# Single-residue changes in a minibinder against a DUF4145 domain-containing protein

The target was a DUF4145 domain-containing protein from Pseudomonadota.

Target sequence: MRQSDLVAHTDALFRAIGVTVVRFQQIEQWLAEELALLLRMREKEDQYLVSAAMSFKQKVDLFVDLFPKRGAQPPKLSEVNVRVVRNALEKAEEFRNRVVHSFYAVECGEVTRWVRMKGSLKGRAGFSLNSAETNIEIFEKCNAALQVIREWRFKETQEIQAAADEIAKHMRDGTI

Starting binder sequence: SEEDRRLRIAVYYLVQILKVLLKYNGRVENILELLQEFLKQFPEDKQLKKVIKKLEKFLKTGKEKDKQETIKEAEKYLQ

The predicted pose of the binder on its target:
Amino acid sequence: MRQSDLVAHTDALFRAIGVTVVRFQQIEQWLAEELALLLRMREKEDQYLVSAAMSFKQKVDLFVDLFPKRGAQPPKLSEVNVRVVRNALEKAEEFRNRVVHSFYAVECGEVTRWVRMKGSLKGRAGFSLNSAETNIEIFEKCNAALQVIREWRFKETQEIQAAADEIAKHMRDGTI
Amino acid sequence: SEEDRRLRIAVYYLVQILKVLLKYNGRVENILELLQEFLKQFPEDKQLKKVIKKLEKFLKTGKEKDKQETIKEAEKYLQ
Repeated sequence: MRQSDLVAHTDALFRAIGVTVVRFQQIEQWLAEELALLLRMREKEDQYLVSAAMSFKQKVDLFVDLFPKRGAQPPKLSEVNVRVVRNALEKAEEFRNRVVHSFYAVECGEVTRWVRMKGSLKGRAGFSLNSAETNIEIFEKCNAALQVIREWRFKETQEIQAAADEIAKHMRDGTI
Repeated sequence: SEEDRRLRIAVYYLVQILKVLLKYNGRVENILELLQEFLKQFPEDKQLKKVIKKLEKFLKTGKEKDKQETIKEAEKYLQ
């Protein structure tokens, strides 16, 4: 790979990672703000304290339970929609965790390329290190799915489900 | 039931929130209202009733002792 091609690929990869981090942070901020409304909190400091004291999973659990009962404005989550939103938030977190816990490195061989490397400690087999070439197009598709999840109030249930399925598919097949 | 299990998890997290707000002098009146609504759905939850009673006393008196007793009761609930 020519140095200019590697630089362009590096920029695209770093941008994609940055987008993942920022879009998930926006989802987390959105969730904290929804919880503040459901809890009828009036003080910003209290909202920050609560958000800092709760994990993302705990926020999701509480949101899913409170929103059907206390959400005053459309849309109200039905039991069906609650499962879809919960799953989407869970897949968004799984994706972000995979991205930030991956080791991205340049592999120099017949071609110079960016790879995602994972260490594994499985059973008594000991440590192993596996690499897979990064796929910017797939990464960008998952980031687009994060944007759909972030905008859940403006999306149909089917769109939210499809976004979650896009992320899950690529995590399952190892391309992300 | 599954709904009851989910609601009890929500109550657990609300008591967590209550504890944090009390420790850092946040406002807790809206949390009390929520806990009172959940108590109506779970009237046999004697531990929740104790937390609510301690919180009600603190909100009436404003005394640090009553705040600390409420925090203690919340901690017992969370175990």

All structures and binding outcomes were computed predictions rather than measurements.

## Step 1: Phe38Tyr

According to the structural model, Phe38Tyr increased binding to the target. In the binder's second helix, Phe38 had rested against target Leu66. The tyrosine lay against target Asp65 instead and hydrogen-bonded to both Asp65 and Lys69. Its hydroxyl probably suited this charged stretch of target helix, offering polar contacts that phenylalanine could not make. The variant became the working design.

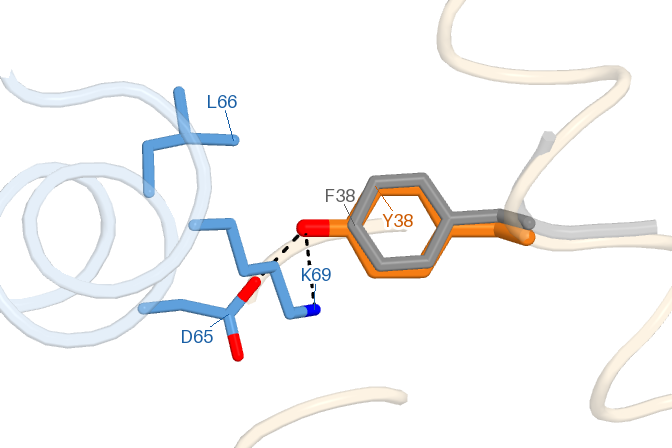
Phe38Tyr, with the old side chain in gray, the new one in orange, and target Asp65, Leu66 and Lys69 in blue. These views use one predicted model apiece and draw its polar contacts as dashes; a bond that most other predictions lack is treated as absent in the text.

## Step 2: Asn25Thr

Checked in silico, Asn25Thr looked like an upgrade. Asn25, in the binder's first helix, had made no consistent contact, whereas threonine sat against target Glu45 and Asp46 and hydrogen-bonded to Asp46. Nearby, binder Arg27 lost a backbone hydrogen bond to target Asp46 but gained a salt bridge with Glu45 and contact with Glu43. Binder Tyr13 also reached target Met54, while binder Leu21 left target Met41. A short, branched side chain may have placed its hydroxyl well for this acidic patch. The change was kept.

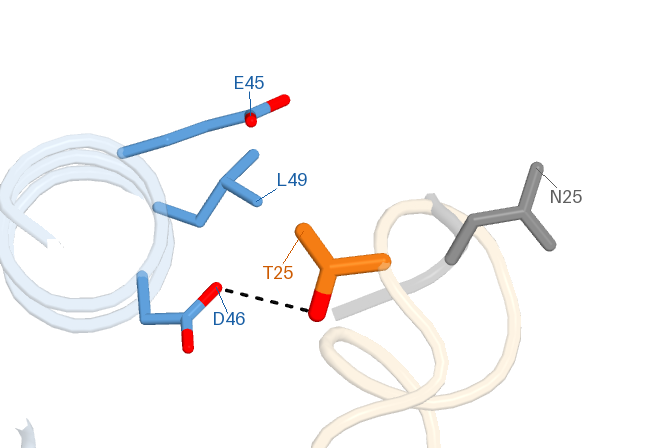
Asn25Thr with target Glu45, Asp46 and Leu49.

## Step 3: Gln41Met

If the binder took on Gln41Met, its engagement with the target was expected to be preserved. Glutamine and methionine alike only grazed target Lys69 from the binder's second helix, so the more hydrophobic side chain apparently found little to bury. The working design retained Gln41.

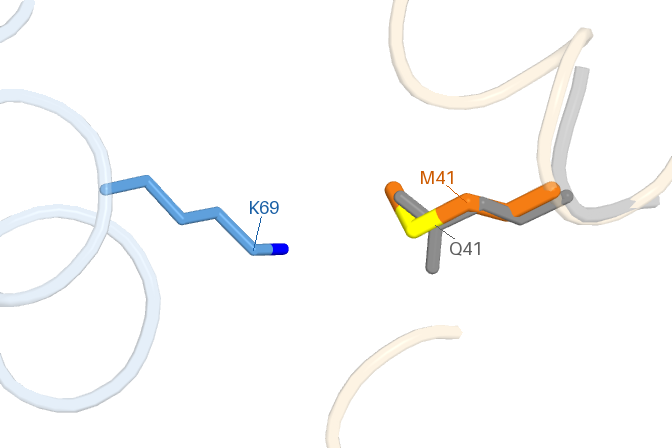
Gln41Met with target Lys69.

## Step 4: Leu21Asn

With Leu21Asn, predicted binding came out far weaker than for the working design. Leu21, in the binder's first helix, had nestled against target Asp46 and Val50. The variant could not be placed reliably on the target, so its contacts were unknown. A polar amide was plausibly a poor substitute for leucine against the nonpolar side chain of Val50. The change was discarded.

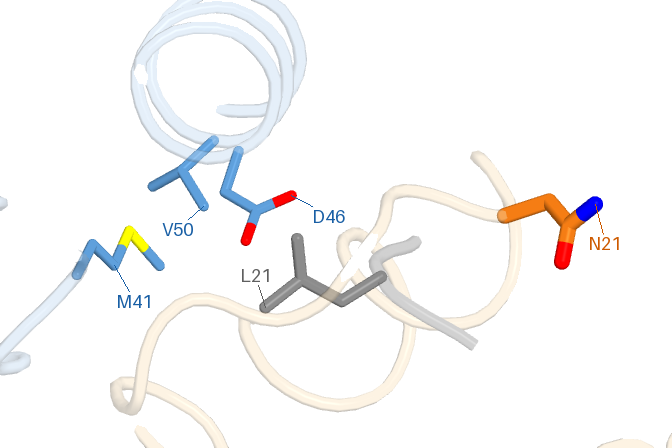
Leu21Asn laid onto the earlier design's pose, with target Met41, Asp46 and Val50.

## Step 5: Glu33Ile

After Glu33Ile, the binder showed about the same predicted affinity as the working design. Glu33, in its second helix, had only brushed target Arg40, and isoleucine found no lasting partner. Binder Tyr38 also lost its hydrogen bond to target Lys69, suggesting that this particular bond was dispensable. The change was not kept.

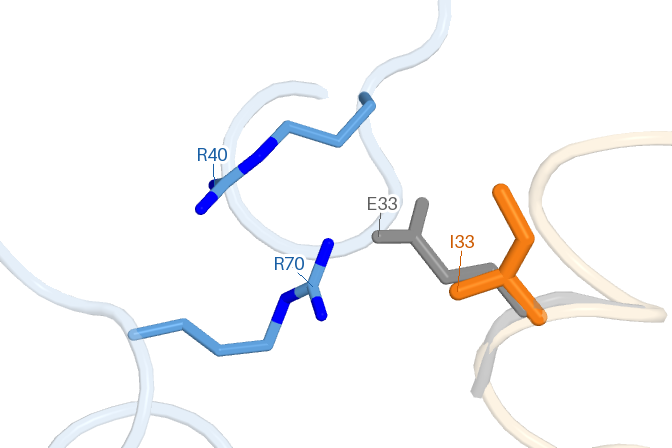
Glu33Ile with target Arg40 and Arg70.

## Step 6: Glu33Asp

According to the model, Glu33Asp left binding essentially unaffected. Aspartate preserved the negative charge on a shorter side chain but made no regular contact with the target. As with isoleucine, giving up the marginal contact with target Arg40 seemed to cost little. The binder retained Glu33.

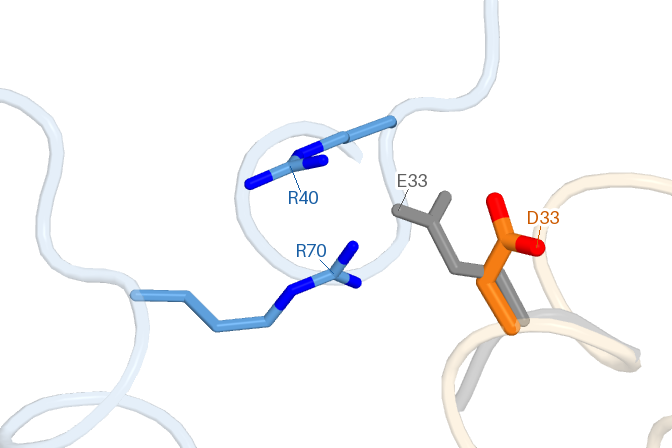
Glu33Asp with target Arg40 and Arg70.

## Step 7: Glu3Lys

Checked in silico, Glu3Lys looked like a wash. The change reversed a charge near the start of the binder's first helix. Glu3 had been close to the like-charged target Glu79 in the starting design, but that proximity had disappeared in step 1. Neither glutamate nor lysine now engaged the target steadily, and Glu3 stayed.

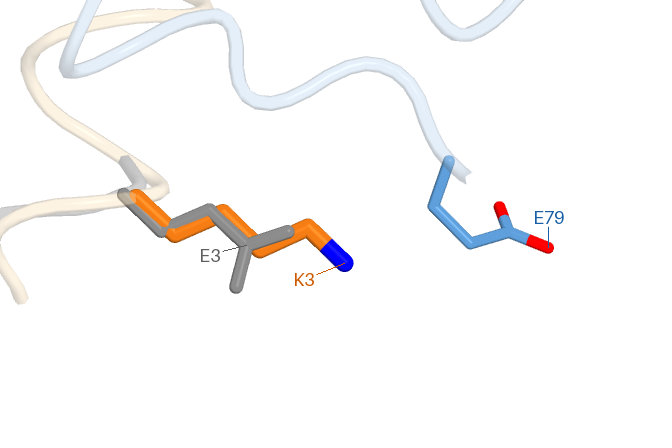
Glu3Lys with target Glu79.

## Step 8: Thr25Tyr

If the binder took on Thr25Tyr, its engagement was predicted to be severely impaired. Threonine had contacted target Glu45 and Asp46 and hydrogen-bonded to the latter, whereas tyrosine held neither. Binder Arg27 also lost its salt bridges to both residues. Its backbone hydrogen bond to Asp46 returned, as did contact between binder Leu21 and target Met41, but these did not compensate. The ring was probably too large to put a hydroxyl where threonine had. The change was rejected.

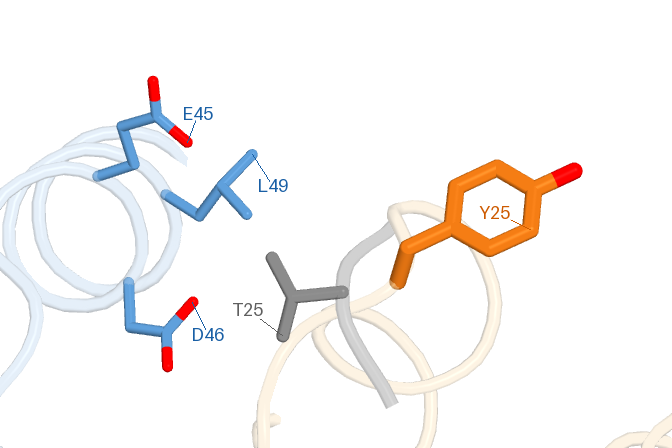
Thr25Tyr with target Glu45, Asp46 and Leu49.

## Step 9: Arg27Trp

With Arg27Trp, modelled binding came out much weaker than for the working design. From the loop following the binder's first helix, Arg27 had lain against target Glu43 and Asp46 and formed salt bridges with Glu45 and Asp46. Tryptophan instead leaned on target Arg42, with a backbone hydrogen bond to Asp46. Binder Thr25 lost its Glu45 contact and Asp46 hydrogen bond, and binder Tyr38 lost contact with target Leu66. Aromatic bulk apparently could not replace a positive charge beside these carboxylates. Arg27 was retained.

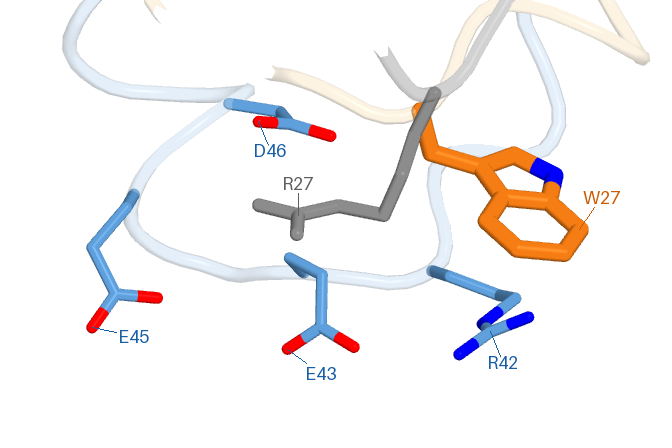
Arg27Trp with target Arg42, Glu43, Glu45 and Asp46.

## Step 10: Tyr38Phe

After Tyr38Phe, the binder showed a loss in predicted affinity relative to the working design. Tyr38 by now touched both Asp65 and Leu66 of the target and hydrogen-bonded to Asp65 and Lys69. Phenylalanine kept only the Leu66 contact, and a new salt bridge between binder Glu37 and target Arg70 did not make up the difference. This reversal of step 1 again pointed to the value of the hydroxyl, and Tyr38 stayed.

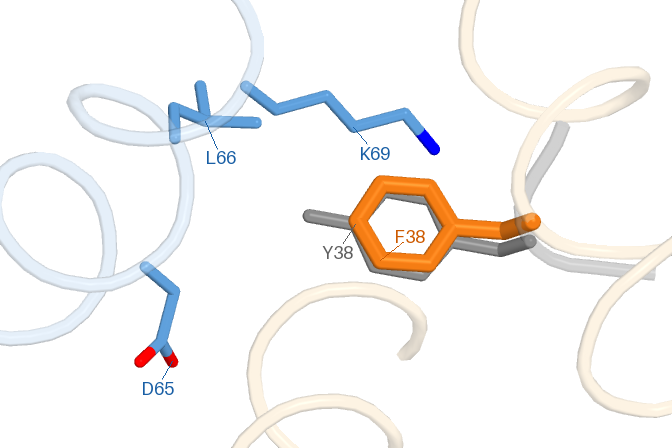
Tyr38Phe with target Asp65, Leu66 and Lys69.

## Step 11: Asn30Pro

The model indicated that Asn30Pro left binding about the same. Asn30, early in the binder's second helix, had rested on target Arg40 and hydrogen-bonded to its backbone. Proline maintained the contact without the bond, while binder Glu37 gained a salt bridge with target Arg70. Either the bond mattered little or the new bridge offset its loss. The change was not carried forward.

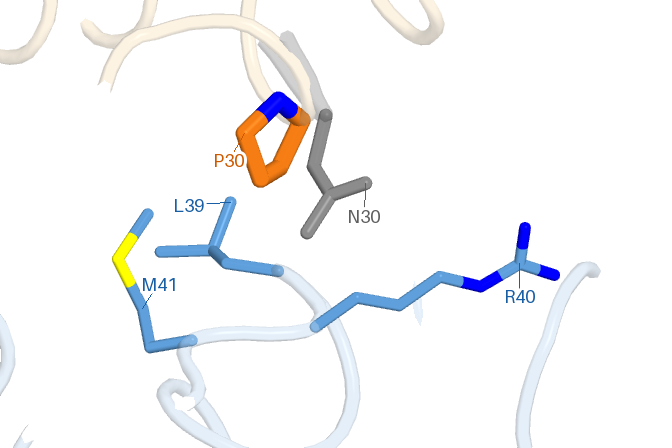
Asn30Pro with target Leu39, Arg40 and Met41.

## Step 12: Glu3His

Assessed computationally, Glu3His appeared neutral. Like glutamate and lysine at this position, histidine formed no persistent contact with the target. Three chemically different side chains had now given similar results, consistent with a position outside the interface. The binder kept Glu3.

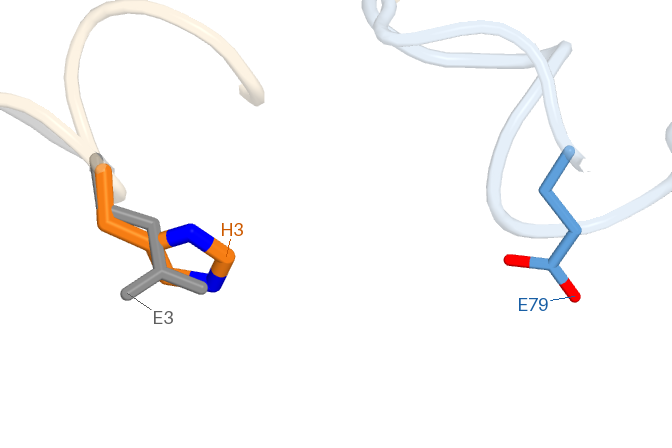
Glu3His with target Glu79.

## Step 13: Tyr24Trp

If the binder took on Tyr24Trp, its engagement was predicted to be maintained. Both aromatic side chains lay against target Leu49 from the binder's first helix. The larger ring found no additional partner and presumably did the same nonpolar job. Tyr24 remained in the working design.

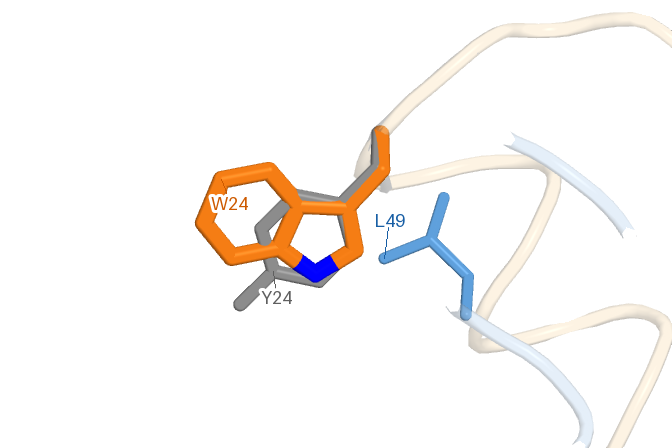
Tyr24Trp with target Leu49.

## Step 14: Arg27Leu

With Arg27Leu, computed binding came out weaker than for the working design. Leucine still touched target Glu43 and made a backbone hydrogen bond to Asp46, but the salt bridges with Glu45 and Asp46 were gone. Binder Thr25 again lost its Glu45 contact and Asp46 hydrogen bond, and binder Tyr13 parted from target Met54. The penalty was smaller than with tryptophan, but both results suggested that arginine supplied a needed charge and helped hold Thr25 in place. The change was dropped.

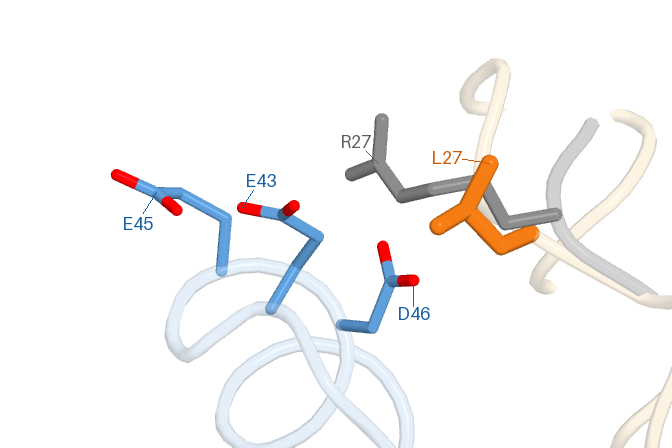
Arg27Leu with target Glu43, Glu45 and Asp46.

## Step 15: Leu7Gly

After Leu7Gly, the binder showed a gain in predicted affinity over the working design. Leu7, in its first helix, had skimmed target Asp65 and Lys69, and glycine only skimmed Asp65, so direct contacts did not explain the gain. In the binder's second helix, however, Leu34 reached target Leu66, Tyr38 settled against target Lys69, and Gln41 hydrogen-bonded to that lysine. Binder Val20 lost contact with target Leu49. Removing the leucine side chain may have made room for Lys69 and the second helix to fit together. The change was kept.

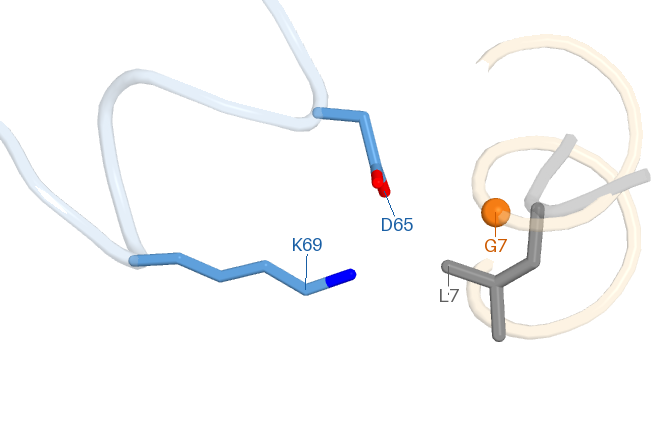
Leu7Gly with target Asp65 and Lys69.

## Step 16: Leu14Ile

According to the structural model, Leu14Ile had no appreciable effect on binding. Both isomers met target Leu62 from the binder's first helix, so this hydrophobic contact seemed tolerant of altered branching. Target Leu39 lost contact with binder Leu34 but gained a backbone hydrogen bond with binder Asn30, and binder Glu37 formed a salt bridge with target Arg70. Leu14 was retained.

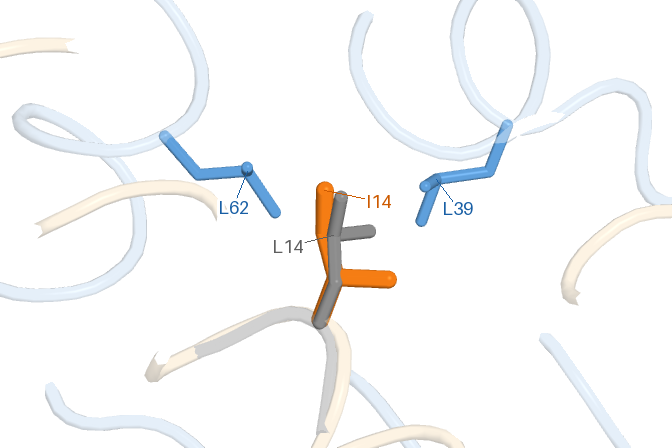
Leu14Ile with target Leu39 and Leu62.

## Step 17: Tyr24Leu

In silico, Tyr24Leu looked like an even trade. Leucine covered target Leu49 as tyrosine had, although binder Tyr13 lost contact with target Met54. Together with the tryptophan result, this suggested that nonpolar surface sufficed at binder position 24, with or without a ring. The change was not adopted.

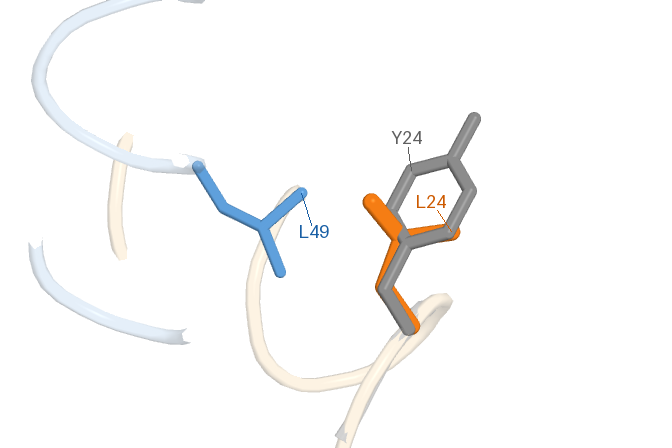
Tyr24Leu with target Leu49.

## Step 18: Thr25Tyr

If the binder, now carrying Gly7, took on Thr25Tyr, its engagement was expected to be impaired. Threonine's contact with target Glu45 and hydrogen bond to Asp46 disappeared, and tyrosine again found no stable partner. Binder Arg27 lost both salt bridges, and binder Tyr38 no longer rested on target Lys69. Binder Gln16 gained hydrogen bonds to target Gln58 and the backbone of target Ala53, and binder Val20 regained target Leu49, which may explain why the loss was milder than in step 8. Thr25 stayed.

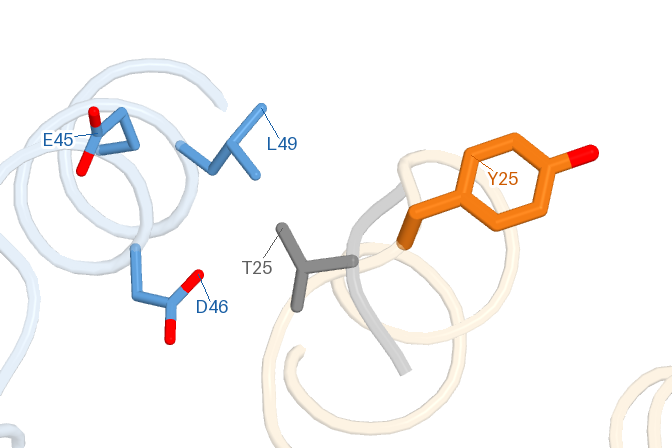
Thr25Tyr with target Glu45, Asp46 and Leu49.

## Leu7Gly, Asn25Thr and Phe38Tyr combined

The best design carried Leu7Gly, Asn25Thr and Phe38Tyr. It was predicted to bind far better than the starting design, and its interface was modelled with confidence.

Final binder sequence: SEEDRRGRIAVYYLVQILKVLLKYTGRVENILELLQEYLKQFPEDKQLKKVIKKLEKFLKTGKEKDKQETIKEAEKYLQ

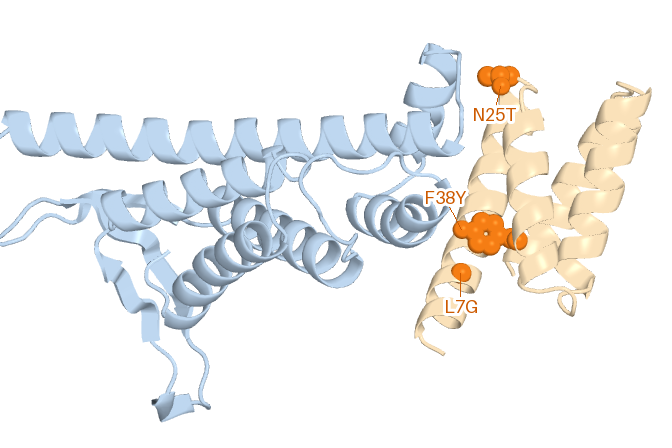
The whole final complex, with the target in pale blue, the binder in pale orange, and the side chains that differ from the start as orange spheres.

## What the predictions favored

The predictions favored a hydrophobic binder face flanked by polar contacts. On the binder's first helix, Tyr13, Leu14, Ile17, Val20, Leu21 and Tyr24 covered a target surface including Leu49, Val50, Ala53, Met54 and Leu62. Leucine was strongly preferred to asparagine at binder position 21, while positions 14 and 24 accepted the other hydrophobic residues tried.

At the target's acidic Glu45 and Asp46, the favored pairing was a small hydroxyl-bearing side chain at binder position 25 and a positively charged arginine at 27. Around target Asp65, Leu66 and Lys69, it was tyrosine at binder position 38 and glycine in place of leucine at 7, alongside an untested salt bridge from binder Arg6 to Asp65. Changes at binder positions 3, 30, 33 and 41 made little difference, although the last two were tested before they formed their final bonds to target Arg40 and Lys69, respectively.

The predictions argued against a polar amide at binder position 21, a bulky ring at 25, an uncharged hydrophobic residue at 27, and removal of the hydroxyl at 38.